# Side-chain changes in a nanobody directed at a polymerase beta nucleotidyltransferase domain

A tyrosine on the target's last strand lies at the heart of this site, with hydrophobic residues before it, an acidic chain end after it and the N-terminal helix alongside. The target is a polymerase beta nucleotidyltransferase domain-containing protein from the Bacteroidota/Chlorobiota group, and the binder is a 122-residue nanobody. All structures and binding outcomes here are computed rather than measured.

Target sequence: MTKRKSEILSAITERLVKQFSPSKIYLFGSYAWGIPTKESDIDILILLSESIEPKARRAATAYKALRDFTDFPIDILVRTSEEFVPYSKVAATLHYKIANQGIVLYEE

Starting nanobody: QVQLVESGGGSVQPGESLRLSCQASGRISSLNQMAWYRQAPGKQRELVARILPLDVTMYGDSAWGRFTISRDNTRNTVYLQMTSLNVEDTAVYYCNGRRWSPDPGGESVNYWGRGTQVTVSS

Modelled complex:
Amino acid sequence: MTKRKSEILSAITERLVKQFSPSKIYLFGSYAWGIPTKESDIDILILLSESIEPKARRAATAYKALRDFTDFPIDILVRTSEEFVPYSKVAATLHYKIANQGIVLYEE
Amino acid sequence: QVQLVESGGGSVQPGESLRLSCQASGRISSLNQMAWYRQAPGKQRELVARILPLDVTMYGDSAWGRFTISRDNTRNTVYLQMTSLNVEDTAVYYCNGRRWSPDPGGESVNYWGRGTQVTVSS
């Protein structure tokens, strides 16, 4: 990981932690388990203990919090434990892959 | 089992710098995150800095802009570079290491050092 990339990930992580107080943040996709190109998304899953908001509202809040990071394509999922943990144990799901091959960037 | 030992504490004057080290008995590459905490007399322990995978760093409010966390996996050591120290930085500084469970619901294992005293006084 280059110094520039770690600084970018640090800035993203700090902002998302401030916005959501999450239990975990995962990096997934090519930056976690593949060979990223300059066109690759930075794929992030934000894990919350709970939320009263629908998934789309949570994602919109996350994209708004990161709006000034215009130099990188960022893909964001925001999930509660109830939405994530059961599927993280079901083989052949994205959530399973994230839980087993993702990189945890933050844990509370 | 990992044992963590802090060093580099001491007495300094305001405005001076110190570098703390945390030496691990086992491989720190087996730990997913490392952190420095501090506790001043009569206060609750507070986060100073965290270093996470891919060298993602986070800082507590009191440390922001003045302190830098880093690690050297080949030396099995985590550092806290402290600059522009003031009296409010007087505390015992603790090294923490955490190893995650592979399950999202699994429990992490935490390791703590015994601490090193930092005293800032004129």
């Amino acid at each position: 990981m280059t110094k520039r990339k770690s600084e970018i990930l640090s800035a993203i992580t700090e902002r998302l932690v401030k916005q959501f107080s999450p239990s975990k943040i995962y990096l997934f996709g090519s930056y976690a388990w593949g060979i990223p190109t300059k066109e690759s998304d930075i794929d992030i899953l934000i894990l919350l203990s709970e939320s009263i908001e629908p998934k789309a509202r949570r994602a919109a809040t996350a994209y708004k919090a990161l709006r000034d990071f215009t130099d990188f394509p960022i893909d964001i999922l925001v999930r509660t434990s109830e939405e994530f943990v059961p599927y993280s144990k079901v083989a052949a799901t994205l959530h399973y892959k994230i839980a087993n091959q993702g990189i945890v960037l933050y844990e509370e | 089992q990992v044992q963590l030992v802090e060093s580099g504490g001491g007495s300094v004057q305001p405005g001076e710098s110190l570098r703390l080290s945390c030496q691990a008995s086992g491989r720190i590459s087996s730990l997913n995150q490392m952190a420095w905490y501090r506790q001043a007399p009569g206060k609750q322990r507070e986060l100073v800095a965290r270093i996470l995978p891919l060298d993602v760093t986070m800082y507590g409010d009191s440390a922001w802009g003045r302190f830098t966390i880093s690690r050297d996996n080949t030396r099995n050591t985590v550092y806290l570079q402290m600059t522009s120290l003031n009296v409010e930085d007087t505390a015992v500084y603790y090294c923490n290491g955490r190893r995650w469970s592979p399950d999202p619901g699994g429990e992490s294992v935490n390791y703590w050092g015994r601490g090193t005293q930092v005293t800032v006084s004129s």

Numbering is sequential along each chain and follows no antibody scheme. Initially, CDR2 lies against the target's Tyr106, its strand and the helix, while CDR3 reaches target Val104, Glu107 and Glu108. Each step changes the incumbent, the best nanobody so far.

## Step 1: Glu107 to Pro

The binder's own Glu107, in CDR3, has no consistent contact with the target. Changing it to Pro makes the predicted interaction stronger, and the variant becomes the incumbent. Proline finds no steady partner either, so contacts do not explain the gain. It may stiffen the loop or remove a charge unwelcome near the target's acidic end.

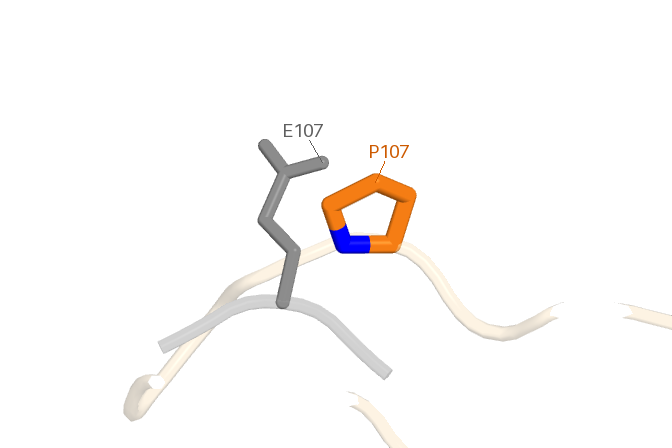
Binder Glu107 to Pro, with the old side chain gray and the new one orange; target residues, blue in close-ups, are too distant to appear here. Dashes in these pictures mark polar contacts in a single prediction; the text goes by what most predictions agree on, which may be fewer bonds.

## Step 2: Arg98 to Ile

In the incumbent, Arg98 of CDR3 hydrogen-bonds to the backbone of target Glu107. The Ile variant is expected to be far less able to bind, and is discarded. It cannot be placed reliably on the target, plausibly because a short hydrocarbon side chain offers neither a hydrogen bond nor a positive charge to the acidic chain end.

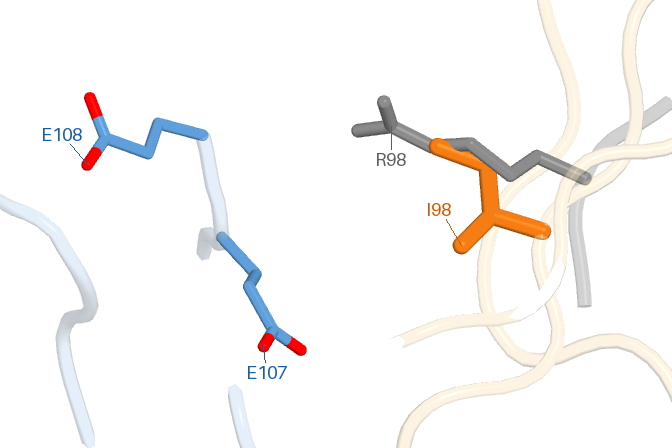
Binder Arg98 to Ile, beside target Glu107 and Glu108.

## Step 3: Met58 to Arg

Met58 of CDR2 rests against target Val17 and Tyr106, bridging helix and strand. Predicted binding by the Arg variant trails far behind the incumbent's, so Met stays. No well-defined complex emerges. Arginine probably brings a charge into a seam better suited to methionine's flexible, nonpolar chain.

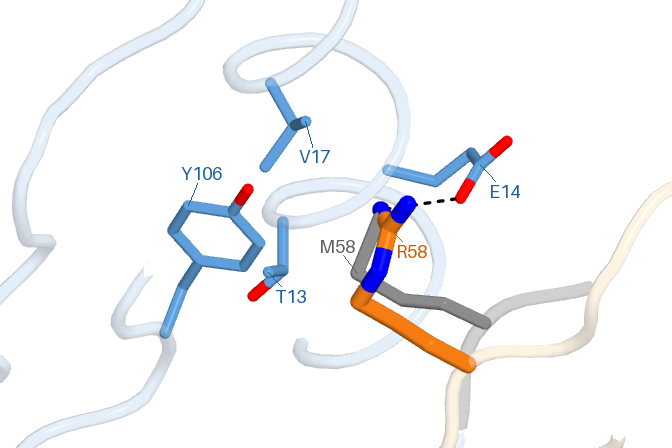
Binder Met58 to Arg, with target Thr13, Glu14, Val17 and Tyr106.

## Step 4: Met58 to Arg, Trp100 to Arg and Ser108 to Gly

Met58 contacts target Val17 and Tyr106. In CDR3, Trp100 covers target Val104, Tyr106 and Glu107, while Ser108 has no regular partner. With all three changed, the modelled interaction is greatly weakened, and the incumbent stands. The variant's placement is uncertain. Met58 to Arg was damaging alone, so little can be inferred about its companions.

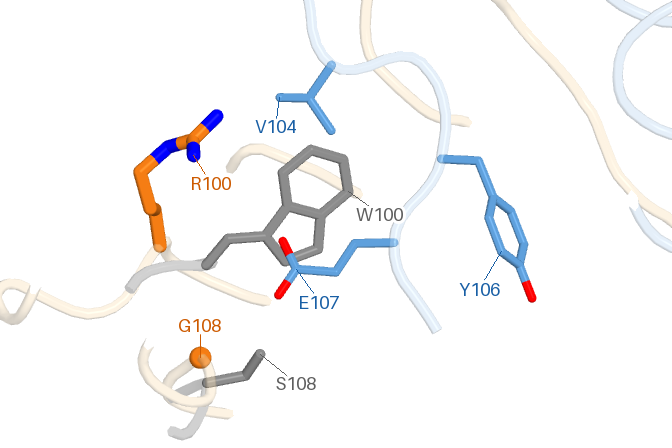
Binder Trp100 to Arg and Ser108 to Gly, overlaid on the earlier design's pose, with target Val104, Tyr106 and Glu107.

## Step 5: Val56 to Thr

Val56 of CDR2 nestles against Leu9, Ser10 and Thr13 on the target helix. The Thr variant is predicted to associate much less readily than the incumbent and is dropped. It adopts no dependable bound position. Threonine nearly matches valine in shape, which suggests that the trouble is a hydroxyl replacing a methyl in a hydrophobic contact.

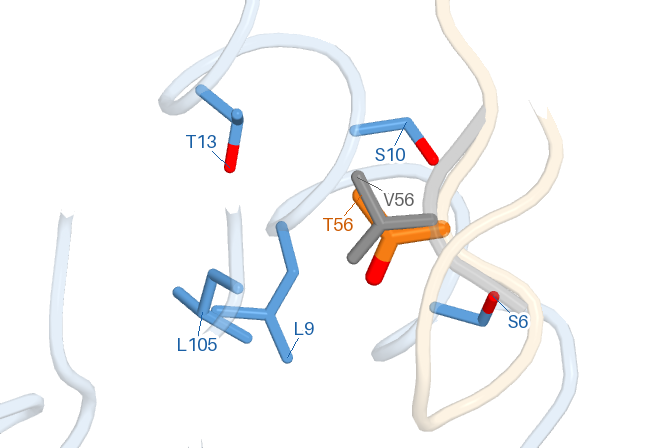
Binder Val56 to Thr, among target Ser6, Leu9, Ser10, Thr13 and Leu105.

## Step 6: Met58 to Arg, Ser108 to Gly and Asn110 to Gln

Met58 lies on target Val17 and Tyr106, whereas Ser108 and Asn110 of CDR3 make no lasting contact. The combination is computed to be highly detrimental to binding and is not kept. Its docking is unresolved, and the arginine at position 58 could account for the loss by itself.

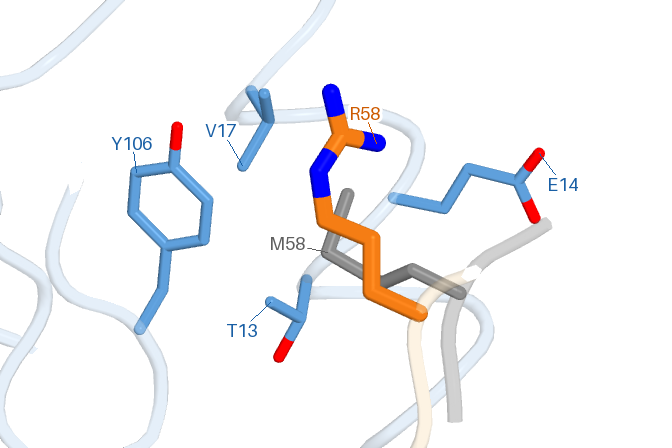
Binder Met58 to Arg, near target Thr13, Glu14, Val17 and Tyr106.

## Step 7: Trp100 to Arg and Gly105 to Ser

Trp100 lies across target Val104, Tyr106 and Glu107, while Gly105, also in CDR3, has no steady partner. Together the changes make the predicted interaction much weaker, and neither is retained. No credible complex is obtained. Losing the broad indole surface against the strand is a likely cause, although the tryptophan change is not isolated.

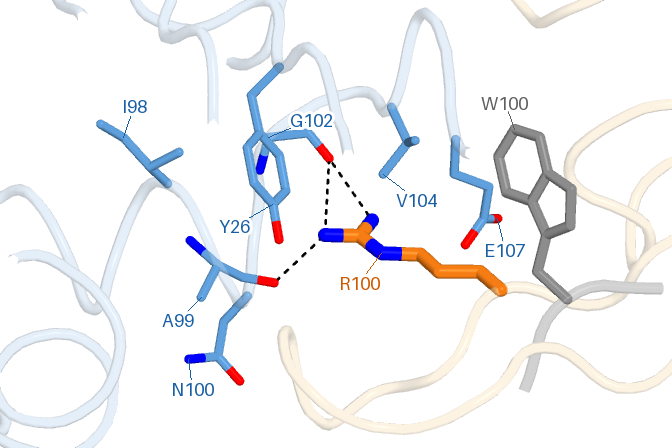
Binder Trp100 to Arg, with target residues including Tyr26, Asn100, Val104 and Glu107.

## Step 8: Met58 to Phe, Arg99 to Leu and Trp100 to Arg

Met58 and Trp100 both touch target Tyr106 and residues around it, while Arg99 of CDR3 makes no persistent contact. This variant is expected to be far less able to bind, leaving the incumbent in place. Its orientation on the target is unclear. Disturbing two packing residues at once may be responsible, but the effects cannot be separated.

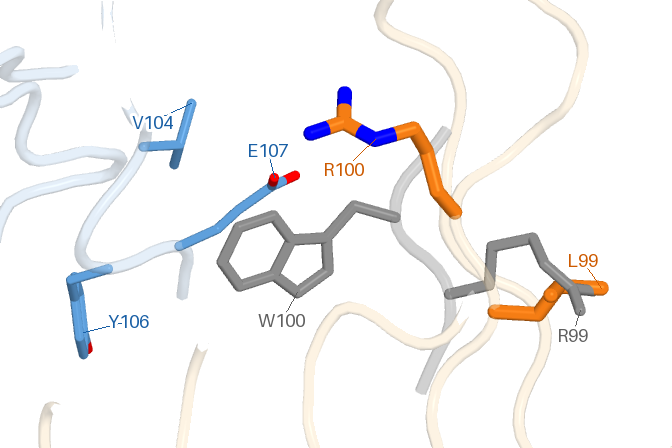
Binder Trp100 to Arg and Arg99 to Leu, superposed on the earlier design's pose, with target Val104, Tyr106 and Glu107.

## Step 9: Gln33 to Phe, Leu52 to Phe and Arg98 to Pro

Gln33 of CDR1 grazes target Glu107, Leu52 of CDR2 brushes target Leu105 and Tyr106, and Arg98 hydrogen-bonds to the backbone of target Glu107. Modelled binding falls far short of the incumbent's, and the variant is set aside. It has no trustworthy bound geometry. Proline cannot supply arginine's hydrogen bond, and the two rings might crowd the target strand.

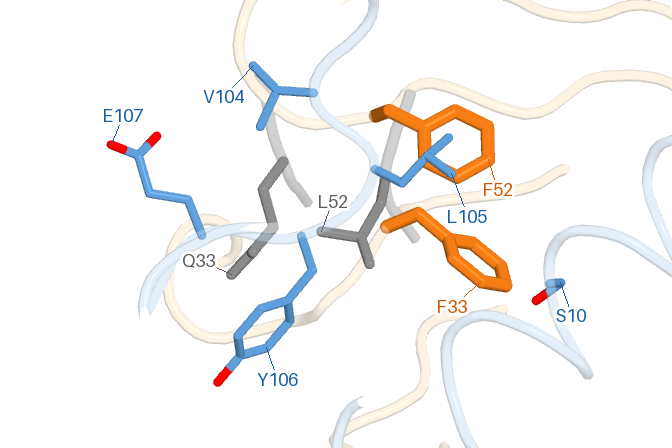
Binder Leu52 to Phe and Gln33 to Phe, with target Ser10 and Val104 through Glu107.

## Step 10: Met58 to Arg and Trp100 to Arg

Both binder residues meet target Tyr106, with Met58 also reaching target Val17 and Trp100 reaching target Val104 and Glu107. In the double variant the computed interaction is sharply weakened, so the incumbent remains. No convincing arrangement is found, consistent with the cost of putting charges in place of nonpolar packing.

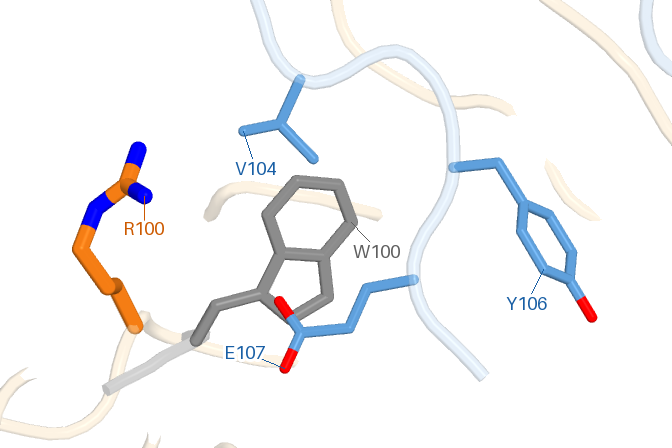
Binder Trp100 to Arg, laid onto the earlier design's pose, beside target Val104, Tyr106 and Glu107.

## Step 11: Asp55 to Gln, Val56 to Pro and Trp100 to Ile

Asp55 of CDR2 skims target Ser6 and Ser10, Val56 sits on the same helix, and Trp100 covers the target strand. The variant is predicted to associate far less readily and is not carried forward. Its contacts cannot be assigned. Proline may distort CDR2 while isoleucine covers less of the strand, though no single change can be blamed.

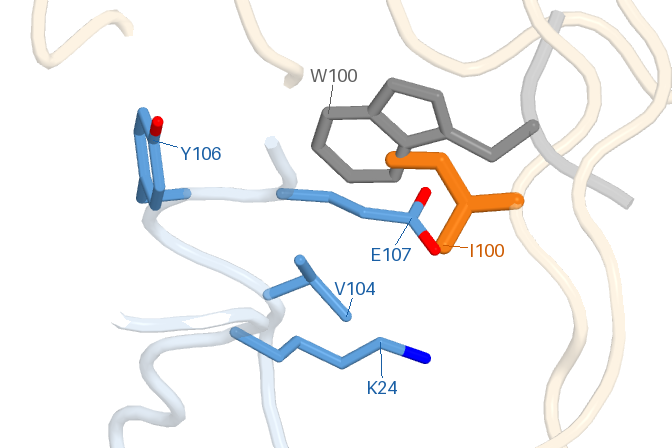
Binder Trp100 to Ile, with target Lys24, Val104, Tyr106 and Glu107.

## Step 12: Val56 to Leu

Val56 fits against target Leu9, Ser10 and Thr13. Leucine is predicted to be strongly detrimental to binding, and valine stays. The nanobody again lacks a settled position. Taken with the threonine result, this suggests that the helix selects for size and shape as well as hydrophobicity, leaving little room for a longer side chain.

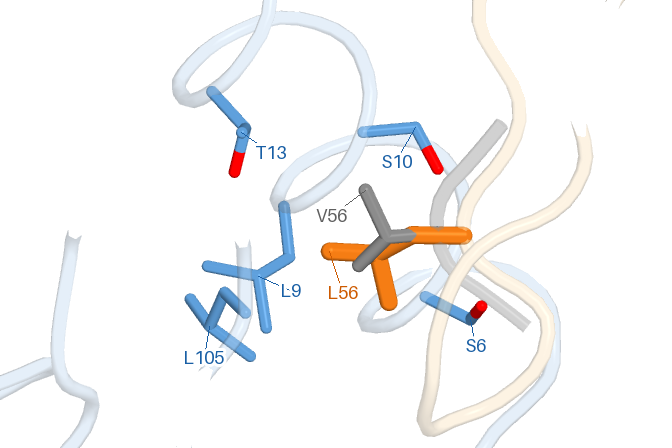
Binder Val56 to Leu, among target Ser6, Leu9, Ser10, Thr13 and Leu105.

## Step 13: Pro53 to Leu

Pro53 of CDR2 lightly touches target Ile103, Val104 and Leu105. Changing it to Leu makes the modelled interaction much weaker, so proline is retained.

Leu53 packs against target Ile103. Binder Arg98 gains a salt bridge and Ser108 a hydrogen bond to target Glu107, and binder Pro104 meets target Ala99. However, binder Leu54 loses target Leu105, and Trp100 loses target Tyr106. Proline may hold CDR2 in a shape worth more than the added contacts.

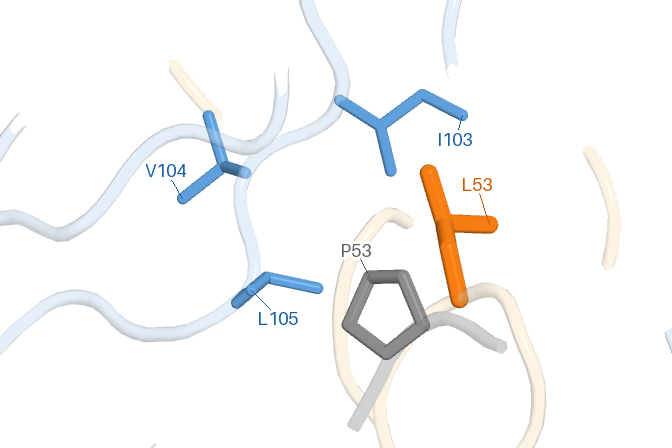
Binder Pro53 to Leu, against target Ile103, Val104 and Leu105.

## Step 14: Arg98 to Lys and Pro104 to Val

Arg98 hydrogen-bonds to the backbone of target Glu107, and Pro104 of CDR3 just reaches target Lys24. The variant is expected to be about as able to bind as the incumbent, which keeps its place. Lys98 only grazes target Glu108, while Val104 rests on target Val85. Keeping the positive charge may explain why lysine is tolerated where isoleucine was not, although a loss and a gain could also cancel.

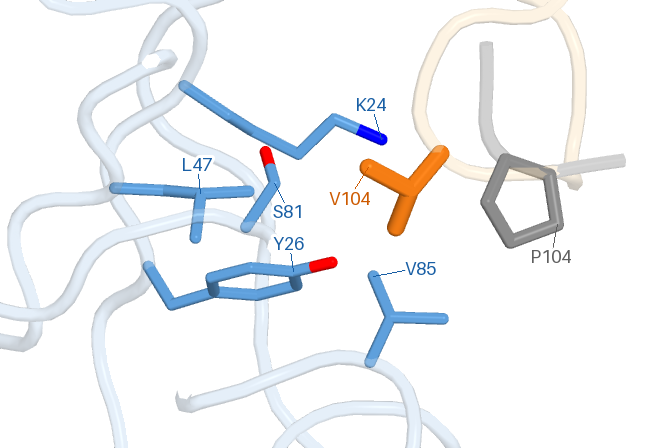
Binder Pro104 to Val, with target Lys24, Tyr26, Leu47, Ser81 and Val85.

## Step 15: Leu52 to Ala, Gly105 to Ser and Gly106 to Arg

Leu52 makes glancing contact with target Leu105 and Tyr106, and neither CDR3 glycine has a steady partner. Predicted binding surpasses that of the incumbent, and all three changes are carried forward.

Ala52 brushes target Val104 and Leu105, Ser105 grazes target Lys89, and Arg106 has no regular contact. Elsewhere, binder Pro53 settles onto target Ile103, Arg98 forms a salt bridge with target Glu107 and Pro104 meets target Phe84, while Leu54 loses target Leu105. The benefit may be indirect: a smaller residue could let CDR2 reseat, and fewer glycines could restrain CDR3.

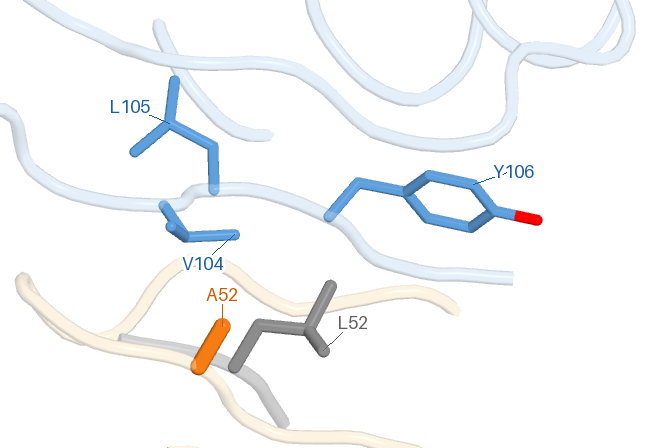
Binder Leu52 to Ala, beside target Val104, Leu105 and Tyr106.

## Step 16: Arg98 to Lys and Arg99 to Leu

Arg98 now hydrogen-bonds to the backbones of target Glu107 and Glu108 and forms a salt bridge with the former. Arg99 has no consistent contact. In this variant the predicted interaction is greatly strengthened, and it becomes the incumbent.

Lys98 lies along target Glu107 and hydrogen-bonds to the backbone of target Glu108, while Leu99 has no steady partner. Binder Gln33 gains packing and a backbone hydrogen bond with target Glu107, Met58 reaches target Glu14, and Trp100 loses target Val104. The slimmer lysine may make room for Gln33. Since lysine accompanied no gain in step 14, however, Leu99 or the changes from step 15 may also matter.

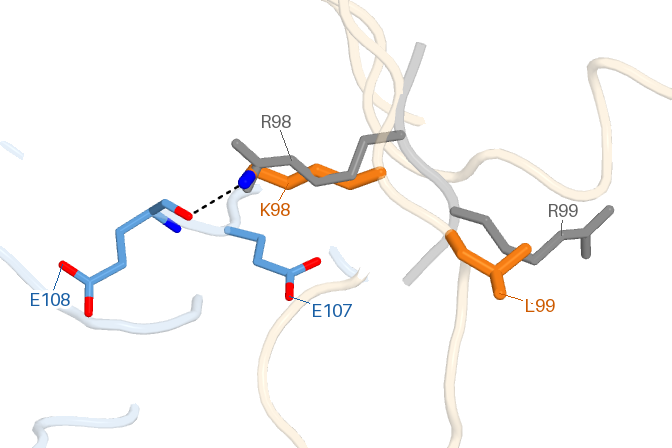
Binder Arg98 to Lys and Arg99 to Leu, with target Glu107 and Glu108.

## Step 17: Leu54 to Ile and Asp103 to Asn

Leu54 of CDR2 touches target Ile103 and hydrogen-bonds through its backbone to target Ser6. Asp103 of CDR3 forms a salt bridge with target Lys89. The variant is computed to associate much less readily and is discarded.

Ile54 keeps the backbone bond but packs against target Met1 and Leu105, and Asn103 has no lasting contact. Binder Gln33 and Lys98 lose their packing on target Glu107, and Pro104 leaves target Ser88, although Trp100 regains target Val104. Losing the salt bridge plausibly loosens CDR3, but the isoleucine may contribute too.

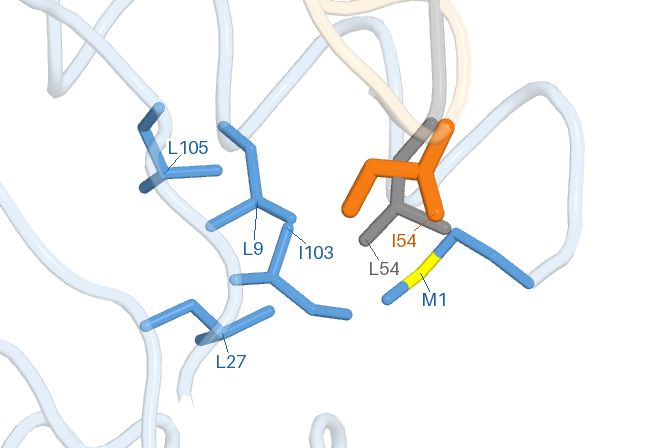
Binder Leu54 to Ile, among target Met1, Leu9, Leu27, Ile103 and Leu105.

## The resulting design

The best design is that of step 16, predicted to bind far better than the starting nanobody. It carries Leu52 to Ala, Arg98 to Lys, Arg99 to Leu, Gly105 to Ser, Gly106 to Arg and Glu107 to Pro.

Final nanobody: QVQLVESGGGSVQPGESLRLSCQASGRISSLNQMAWYRQAPGKQRELVARIAPLDVTMYGDSAWGRFTISRDNTRNTVYLQMTSLNVEDTAVYYCNGKLWSPDPSRPSVNYWGRGTQVTVSS

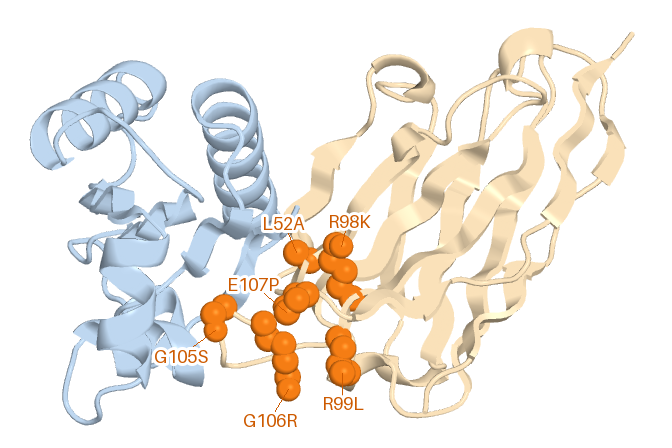
The whole final complex, with the target pale blue, the binder pale orange and side chains that differ from the start as orange spheres.

## What the target wants from a binder

The predictions favor a closely fitted, largely nonpolar CDR2 across the target's first helix and last strand. The clearest preferences are for rigid Pro53 at target Ile103, compact Val56 on the helix, and uncharged Met58 between target Val17 and Tyr106. Backbone hydrogen bonds from binder Leu54 and Thr57 to target Ser6 and Ser10 accompany this packing.

At the target's acidic end, they favor a positive hydrogen-bond donor at binder position 98, joined in the best design by Gln33. Further along CDR3, Pro104 rests on target Phe84, Val85 and Ser88, while acidic Asp103 and polar Ser105 engage target Lys89, though the evidence here comes only from combined changes. Proline is preferred to glutamate at binder position 107 despite making no steady contact.

The predictions argue against a polar or longer side chain at binder position 56, arginine at 58, leucine at 53 and a nonpolar residue at 98. Replacing binder Trp100 also warrants caution: it is never changed alone and is not among the final design's main contacts, but every variant lacking it is predicted to bind far more weakly.